# Design review: a nanobody against a DUF5675 domain-containing protein

The target was a DUF5675 domain-containing protein from Bacteroidota.

Target sequence: MELELTRTVKTNTSTIGELKINGVFECFILEDRDRGLKQSMTISELTELKVRTRTAIPSGRYEIVISFSQRFQKMLPLLLNVPAFEGIRIHPGNTDADTEGCLLPGKNKAPDMVTNSRVAFKTLFEKIQVAMQREKLFITIS

Starting nanobody, numbered sequentially along the chain: EVQLVESGGGLVQAGGSLRLSCVASGIISSLDILAWYRQPPGNERDWVATIFGTFTYYADSVKGRFTVSRDNAKNTLYLQMNSLEPEDTATYYCWDQFEEIWGQGTLVTVSS

Backbone model:
């Protein structure tokens, strides 16, 4: 399964993108501010650009797995091998204050936020879970 | 509309084994993420194990001793507990992650 996140609305506070699954629109994604981080950068370069808890993860391609989250006390999607970041998950949340580098799905977008995040997450997570039974999952962020 | 009922708890000697069951009364979501949690006396609920589809996940404290499984034809989740220790004493709950529904719990007491 290929997830494709295109970052489209960027502000000094947050980034909103459009998530597609196998080329079909799924939902919006809220992230922290895009500071131009790229997966190909060195850790030193990433560290110079990163502002802790207020920076979107580097653009690039990441494998997704499901694992237990101590913070949320349940199973959630996890992005593997995100340079300079740890614990980057997809989970419900409506504002940039909830992100800390994570990806927050929403049914609709508004300035610096998404809405109906719980509903969007449930739908997305169902598709991720079904696909993981048969194949590896990747997200490409651009 | 989904109800979860645990059974199979009881008193067991240290080193012994016990199998817990959790029967679902309704159609389980297509997500099929089911888990066991436990609450030791006077403590918070702790995650024990999760099953979804063919994948199983375990807390470090129970790896190699506990096995989670399911029988879809019976809408039943199982927890096989081997090599039980006194610290495994707890009320065990099953949980449906997608519906966010808990069972009522079954007490396991492990004596030394």
């Amino acid at each position: 399964m290929e997830l494709e996140l295109t970052r489209t609305v960027k502000t000094n506070t947050s980034t909103i993108g459009e998530l597609k699954i196998n080329g079909v629109f799924e939902c919006f994604i809220l992230e922290d501010r895009d500071r131009g981080l790229k997966q190909s950068m060195t850790i030193s370069e990433l560290t110079e650009l990163k502002v802790r808890t207020r920076t979107a993860i580097p653009s690039g391609r990441y494998e997704i797995v499901i694992s237990f989250s101590q913070r949320f006390q349940k199973m959630l999607p996890l992005l593997l091998n995100v340079p300079a970041f740890e614990g980057i998950r997809i989970h419900p949340g409506n504002t940039d204050a909830d992100t800390e580098g994570c990806l927050l799905p929403g049914k609709n977008k508004a300035p610096d936020m998404v809405t109906n995040s719980r509903v969007a997450f449930k739908t997305l997570f169902e598709k991720i879970q079904v696909a993981m039974q048969r194949e590896k999952l990747f997200i490409t962020i651009s | 509309e989904v109800q979860l009922v645990e059974s199979g708890g009881g008193l067991v000697q240290a080193g012994g084994s016990l199998r817990l069951s959790c029967v679902a009364s309704g159609i389980i979501s297509s997500l099929d993420i089911l888990a066991w949690y436990r609450q030791p006396p006077g403590n918070e609920r702790d995650w024990v194990a999760t099953i979804f589809g063919t994948f199983t996940y375990y807390a470090d404290s129970v790896k190699g001793r506990f096995t989670v499984s399911r029988d879809n034809a019976k809408n039943t989740l199982y927890l096989q507990m081997n090599s039980l220790e006194p610290e495994d004493t707890a009320t065990y709950y099953c949980w449906d992650q997608f519906e966010e529904i808990w069972g009522q719990g079954t007490l396991v007491t492990v004596s030394s």

All structures and binding outcomes here are model predictions, and experiments might show something different.

## Thr50Leu/Phe98Trp

Against the starting design, the first incumbent, Thr50Leu/Phe98Trp lost on predicted affinity. In CDR2, Leu50 kept threonine's contact with target Met75 and added target Phe68. In CDR3, Phe98 had rested against target Lys122, whereas Trp98 hydrogen-bonded to it through the backbone and lay against target Glu126. Binder Phe52 gained target Met75, but binder Ile33 lost target Gln129, so the extra bulk may have disturbed the existing fit.

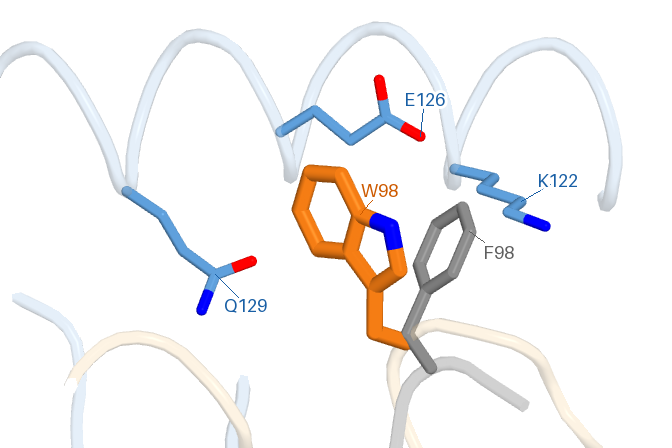
Phe98Trp, with the old side chain in gray, the new one in orange, and target Lys122, Glu126 and Gln129 in blue. These views use one predicted model apiece and draw its polar contacts as dashes; only those that persist from model to model count as bonds in the text.

## Phe52Gln/Tyr57Ser

When Phe52Gln/Tyr57Ser was introduced, predicted binding was greatly weakened. In CDR2, Phe52 had packed against target Ile66 and Gln129, and Tyr57 against target Met75. The variant could not be placed reliably, but smaller polar side chains would plausibly cover this largely hydrophobic surface less well than aromatic rings.

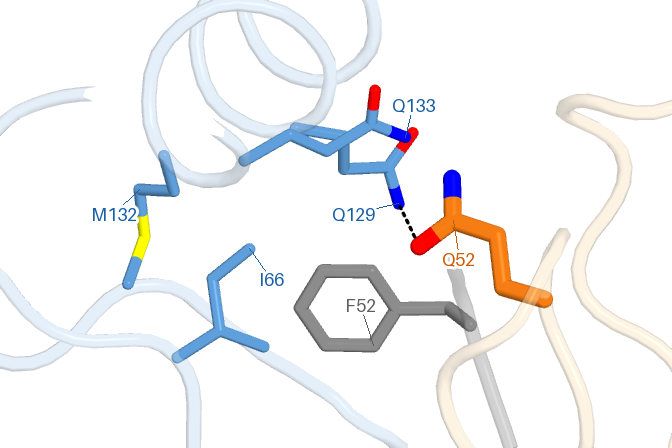
Phe52Gln beside target Ile66, Gln129, Met132 and Gln133.

## Phe55Ile/Gln97Asn

Phe55Ile/Gln97Asn was flagged for a large predicted affinity loss. Phe55 in CDR2 had covered target Met132 and Gln133, while Gln97 in CDR3 lay along target Lys74 and hydrogen-bonded to the backbone of target Met75. Asparagine is one methylene shorter and might not reach that backbone, though no dependable pose was available to check this.

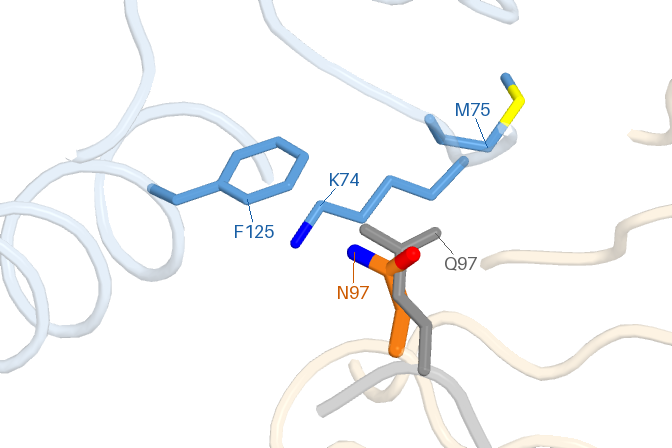
Gln97Asn with target Lys74, Met75 and Phe125.

## Ser30Glu/Glu100Gln

Per the model, Ser30Glu/Glu100Gln lowered affinity. Position 30 in CDR1 made no lasting contact as either residue. In CDR3, Glu100 had also been unengaged, and Gln100 only grazed target Lys74 and Arg118. The contacts explain little, although removing a negative charge near these basic residues may have cost some attraction.

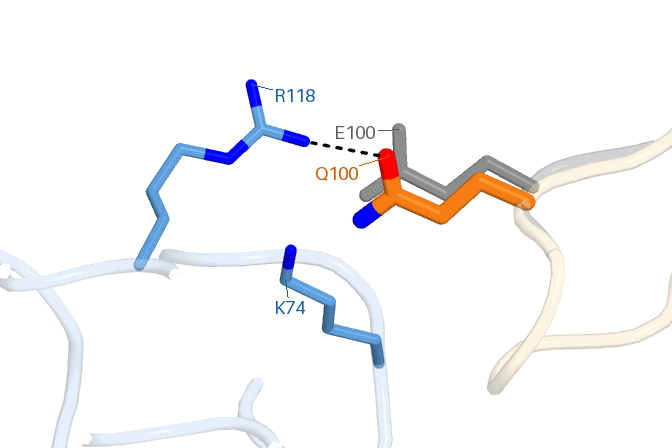
Glu100Gln near target Lys74 and Arg118.

## Gln97Glu/Phe98Ile

Against the incumbent, Gln97Glu/Phe98Ile lost on predicted affinity. Its binding geometry was uncertain. A charged glutamate side chain cannot donate a hydrogen bond as Gln97 may have done to the target Met75 backbone, and isoleucine lacks the flat face that Phe98 presented to target Lys122. Either change could have been responsible.

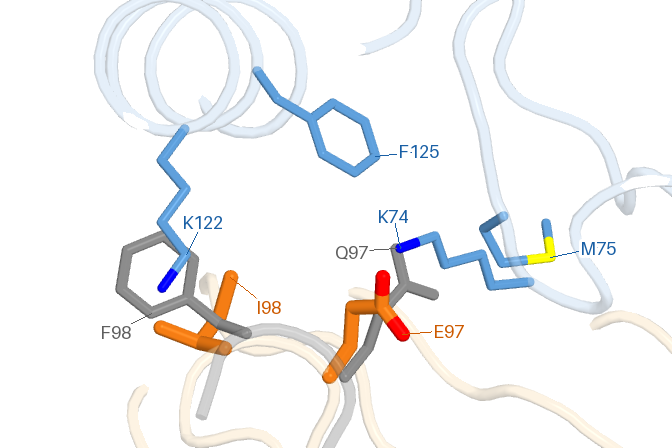
Gln97Glu/Phe98Ile laid onto the incumbent's pose, with target Lys74, Met75, Lys122 and Phe125.

## Ile33Asp/Gln97Asn

With Ile33Asp/Gln97Asn introduced, modelled binding was much weaker. No trustworthy pose emerged. Ile33 in CDR1 had sat against target Phe125 and Gln129, where a carboxylate would probably be costly to bury. Gln97Asn had now featured in two large losses, though never alone.

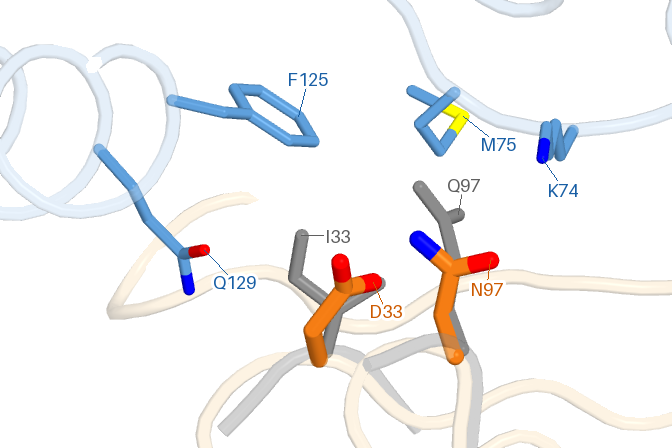
Ile33Asp/Gln97Asn laid onto the incumbent's pose, with target Lys74, Met75, Phe125 and Gln129.

## Phe52Arg/Phe55Pro

Phe52Arg/Phe55Pro was flagged for a predicted affinity loss. Arg52 still reached target Ile66 but gave up target Gln129, and Pro55 kept none of phenylalanine's packing against target Met132 and Gln133. CDR2 appeared to have loosened its hold on that target helix.

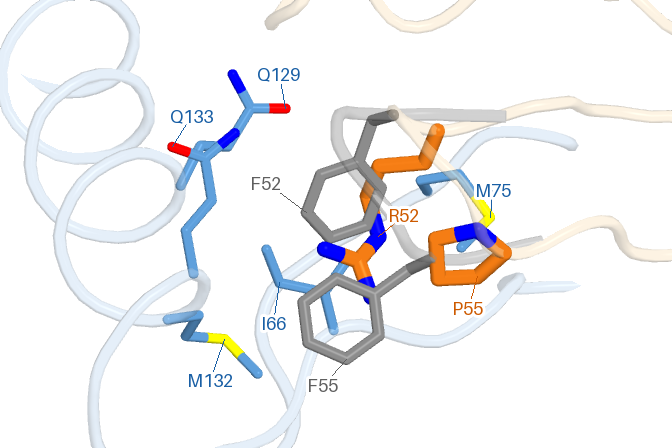
Phe52Arg/Phe55Pro with target Ile66, Met75, Gln129, Met132 and Gln133.

## Phe55Val/Tyr57Thr

According to the model, Phe55Val/Tyr57Thr reduced affinity. Val55 no longer engaged target Met132 or Gln133, and Thr57 only brushed target Met75. These short, branched side chains probably could not span the distances that the rings had bridged. The starting design remained the incumbent.

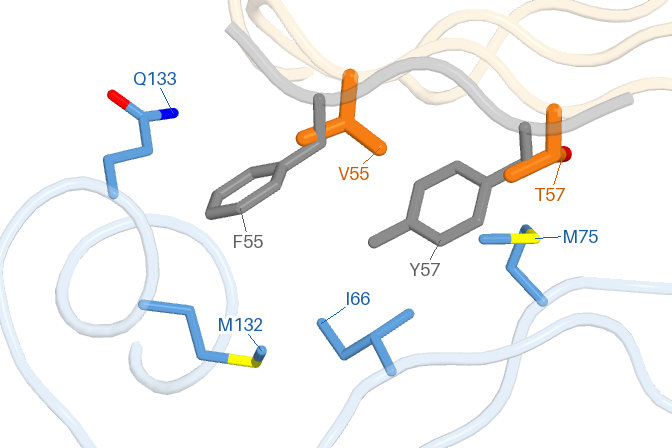
Phe55Val/Tyr57Thr with target Ile66, Met75, Met132 and Gln133.

## Leu31Ile/Asp32Asn

Against the incumbent, Leu31Ile/Asp32Asn won on predicted affinity by a wide margin, and both CDR1 mutations were carried forward. Ile31 preserved the hydrogen bond from its backbone to target Gln129 and added packing against target Val130. Asn32 lightly touched target Gln129, whereas Asp32 had made no stable contact.

Isoleucine branches closer to the backbone than leucine, which may have suited the helix surface at Val130. Neutralizing position 32 might also have eased its approach to a helix that carries the acidic target Glu126. This variant could not separate the two effects.

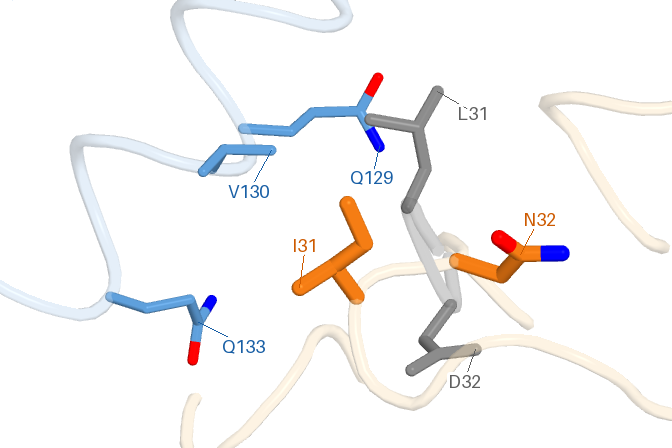
Leu31Ile/Asp32Asn, with the old binder laid onto the new pose, beside target Gln129, Val130 and Gln133.

## Gly53Ser/Tyr57Gln

When Gly53Ser/Tyr57Gln was introduced into the new incumbent, predicted binding was weakened. In CDR2, Ser53 settled against target Gln133, which glycine had only skimmed. Gln57 retained target Met75 and hydrogen-bonded to the backbone of target Ile66 and Phe68, while binder Phe52 also reached Met75. These added contacts do not explain the loss. Giving up glycine's flexibility or tyrosine's ring may have outweighed them.

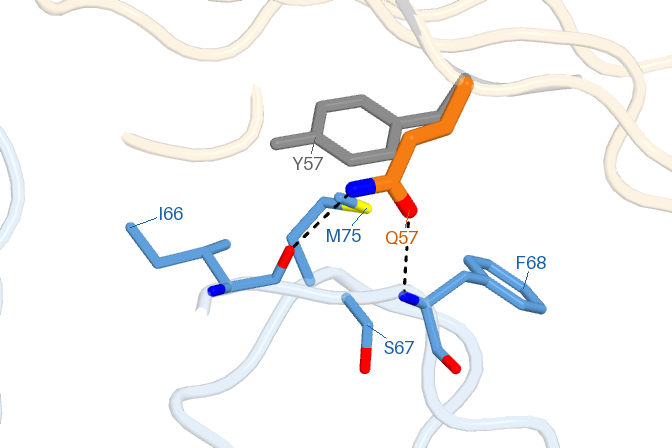
Tyr57Gln beside target Ile66, Ser67, Phe68 and Met75.

## Ile33Leu/Phe98Met

Ile33Leu/Phe98Met was flagged for a predicted affinity gain and became the incumbent. Leu33 contacted target Met75, Phe125 and Gln129, as Ile33 had in the outgoing incumbent. Met98 kept the packing that Phe98 by then made against target Lys122 and Glu126, and extended it to target Phe125. Next door, binder Glu99 gained a salt bridge to target Lys122.

Flexible methionine may have followed the helix surface more closely than a rigid ring. The visible changes were in CDR3, but a contribution from Leu33 could not be excluded.

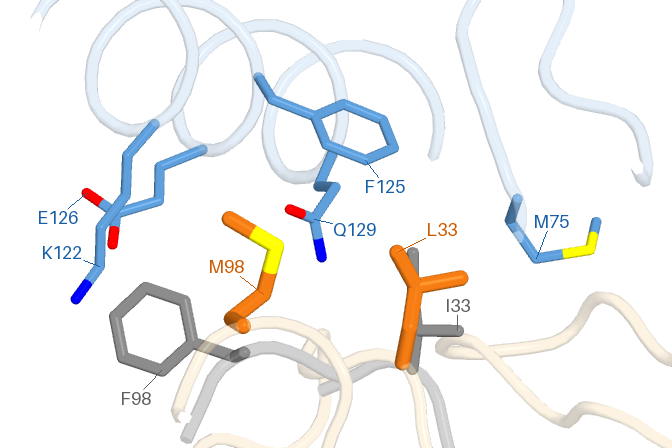
Ile33Leu/Phe98Met with target Met75, Lys122, Phe125, Glu126 and Gln129.

## Asn32Ser/Met98Thr

Per the model, Asn32Ser/Met98Thr left affinity about the same, and the incumbent was kept. Ser32 grazed target Gln129 just as asparagine had. Thr98 traded methionine's packing for a hydrogen bond to that glutamine, and binder Phe52 gained target Gln133. The binder lost the Thr54 backbone bond to target Gln133, the Phe55 contact with target Met132 and the Glu99 salt bridge. The tie suggests that these interactions were either modest or replaceable.

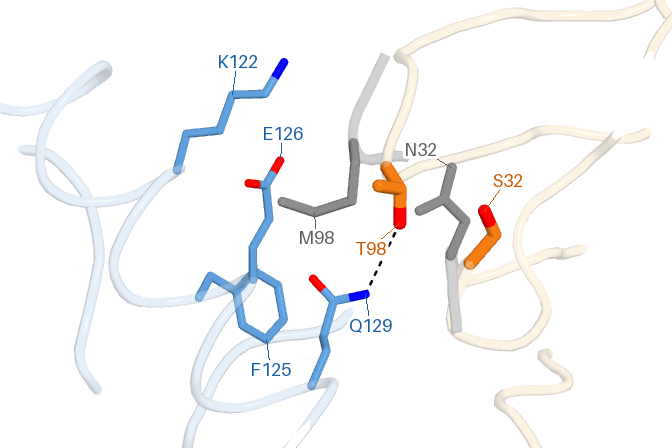
Asn32Ser/Met98Thr with target Lys122, Phe125, Glu126 and Gln129.

## Leu33Ala/Phe52Tyr

Against the incumbent, Leu33Ala/Phe52Tyr lost on computed affinity. Ala33 kept target Met75 but fell short of Phe125 and Gln129. Tyr52 held target Ile66 while exchanging Gln129 and Met132 for Met75.

Elsewhere, binder Trp47 gained target Gln73, binder Tyr57 gained target Phe68, and binder Thr50 moved from target Met75 to Phe68. Hydrogen bonds from framework Tyr37 to the target Gln73 backbone and from the binder Thr54 backbone to target Gln133 disappeared. The binder seemed to have shifted, perhaps because alanine left a gap.

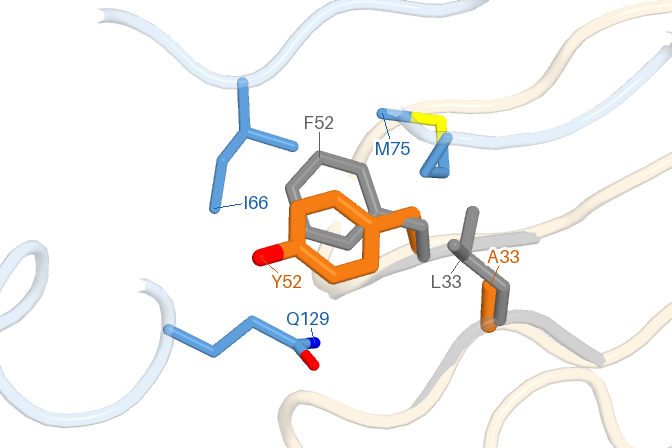
Leu33Ala/Phe52Tyr, with the old binder laid onto the new pose, beside target Ile66, Met75 and Gln129.

## Ile31Leu/Gly53Arg

When Ile31Leu/Gly53Arg was introduced, predicted binding fell sharply. Leu31 made a backbone hydrogen bond to target Gln129 but packed against target Gln133 instead of Val130. Arg53 also met Gln133 and bonded to the target Met132 backbone. Meanwhile, binder Phe52 and Phe55 lost Met132, and binder Thr54 lost its bond to Gln133. This fits a preference for isoleucine at 31, but crowding by arginine could equally account for it.

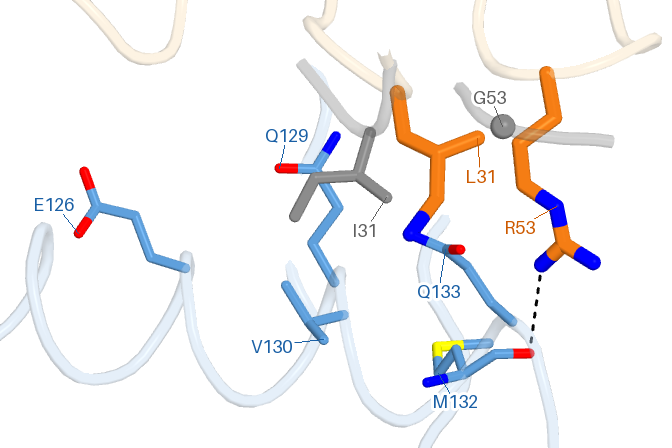
Ile31Leu/Gly53Arg with target Gln129, Val130, Met132 and Gln133.

## Leu33Ala/Gly53Arg

Leu33Ala/Gly53Arg was flagged for a predicted drop in affinity. Ala33 again reached only target Met75, and Arg53 bonded to the target Gln129 backbone. Binder Phe52 left target Gln129 and Met132 for Met75. As in the earlier Ala33 variant, binder Trp47 gained target Gln73, binder Thr50 gained target Phe68, and binder Tyr37 lost its hydrogen bond. The repetition points to alanine as the likely source of that rearrangement.

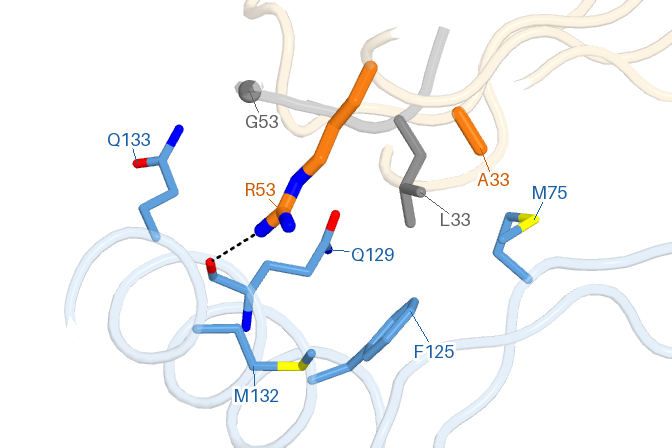
Leu33Ala/Gly53Arg with target Met75, Phe125, Gln129, Met132 and Gln133.

## Gly53His/Tyr57Leu

Per the model, Gly53His/Tyr57Leu lowered affinity greatly. His53 pressed against target Gln133, and Leu57 preserved tyrosine's contact with target Met75. However, binder Phe52 lost target Met132, and the binder Thr54 backbone lost its bond to Gln133. A ring at position 53 may have held CDR2 away from the helix, although Leu57 could share the blame.

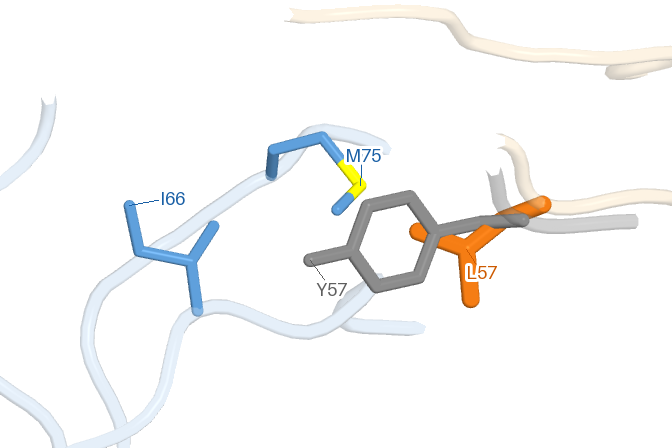
Tyr57Leu beside target Ile66 and Met75.

## Gly53Leu/Thr54Glu

Against the incumbent, Gly53Leu/Thr54Glu lost heavily on predicted affinity. Leu53 lay against target Met132 and Gln133, apparently displacing binder Phe52 and Phe55 from Met132. Glu54 lost threonine's backbone bond to Gln133 and found no stable partner. Binder Leu33 also parted from target Gln129, and binder Glu99 came close to target Glu126, a probably repulsive pairing.

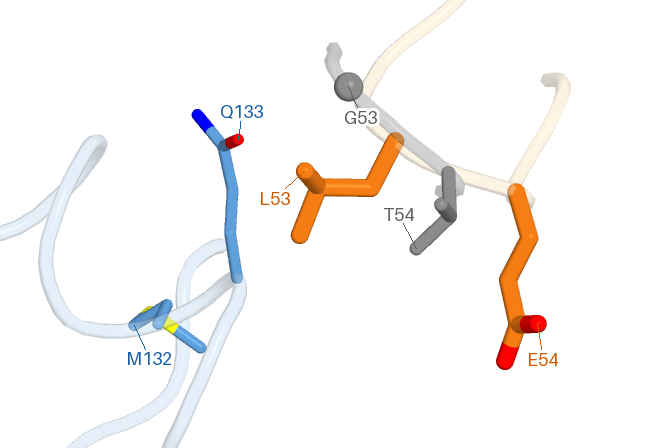
Gly53Leu/Thr54Glu beside target Met132 and Gln133.

## Leu31Ile/Asp32Asn/Ile33Leu/Phe98Met

The best design overall carried Leu31Ile/Asp32Asn/Ile33Leu/Phe98Met. It was predicted to bind far better than the starting nanobody, and its interface was modelled with confidence.

Final sequence: EVQLVESGGGLVQAGGSLRLSCVASGIISSINLLAWYRQPPGNERDWVATIFGTFTYYADSVKGRFTVSRDNAKNTLYLQMNSLEPEDTATYYCWDQMEEIWGQGTLVTVSS

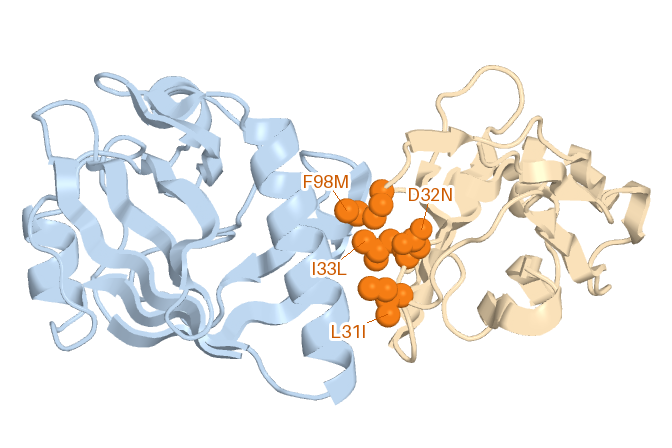
The final complex, with the target in pale blue, the binder in pale orange and the Leu31Ile/Asp32Asn/Ile33Leu/Phe98Met side chains as orange spheres.

## What the target wants from a binder

The predictions favored hydrophobic coverage of both the target's strand residues Ile66, Phe68 and Met75 and its helical face from Lys122 to Gln133. Mutations always came in pairs, so preferences at single positions are inferences.

In CDR1, the favored combination was isoleucine at 31 against target Val130, a neutral polar residue at 32, and a bulky aliphatic residue at 33 bridging target Met75, Phe125 and Gln129. Variants with alanine or aspartate at 33 fell behind.

In CDR2, the predictions favored phenylalanine at 52 against target Ile66, Gln129 and Met132, phenylalanine at 55 against Met132, and tyrosine at 57 against Met75. They also favored glycine at 53, since every variant with a side chain there lost despite making new contacts.

In CDR3, they favored glutamine at 97 for its bond to the target Met75 backbone. Methionine suited 98, although threonine tied when paired with Ser32. Binder Glu99 and Glu100 finished in salt bridges with target Lys122 and Arg118, respectively, which suggests keeping both acidic.

Binder Tyr37, Trp47 and Trp95 met target Gln73, Phe68 and Lys74, respectively, but were never varied, and Thr50 against target Met75 was varied only once. The clearest things to avoid, by these predictions, were replacing the CDR2 aromatics, filling position 53, and shortening or charging positions 33 and 97.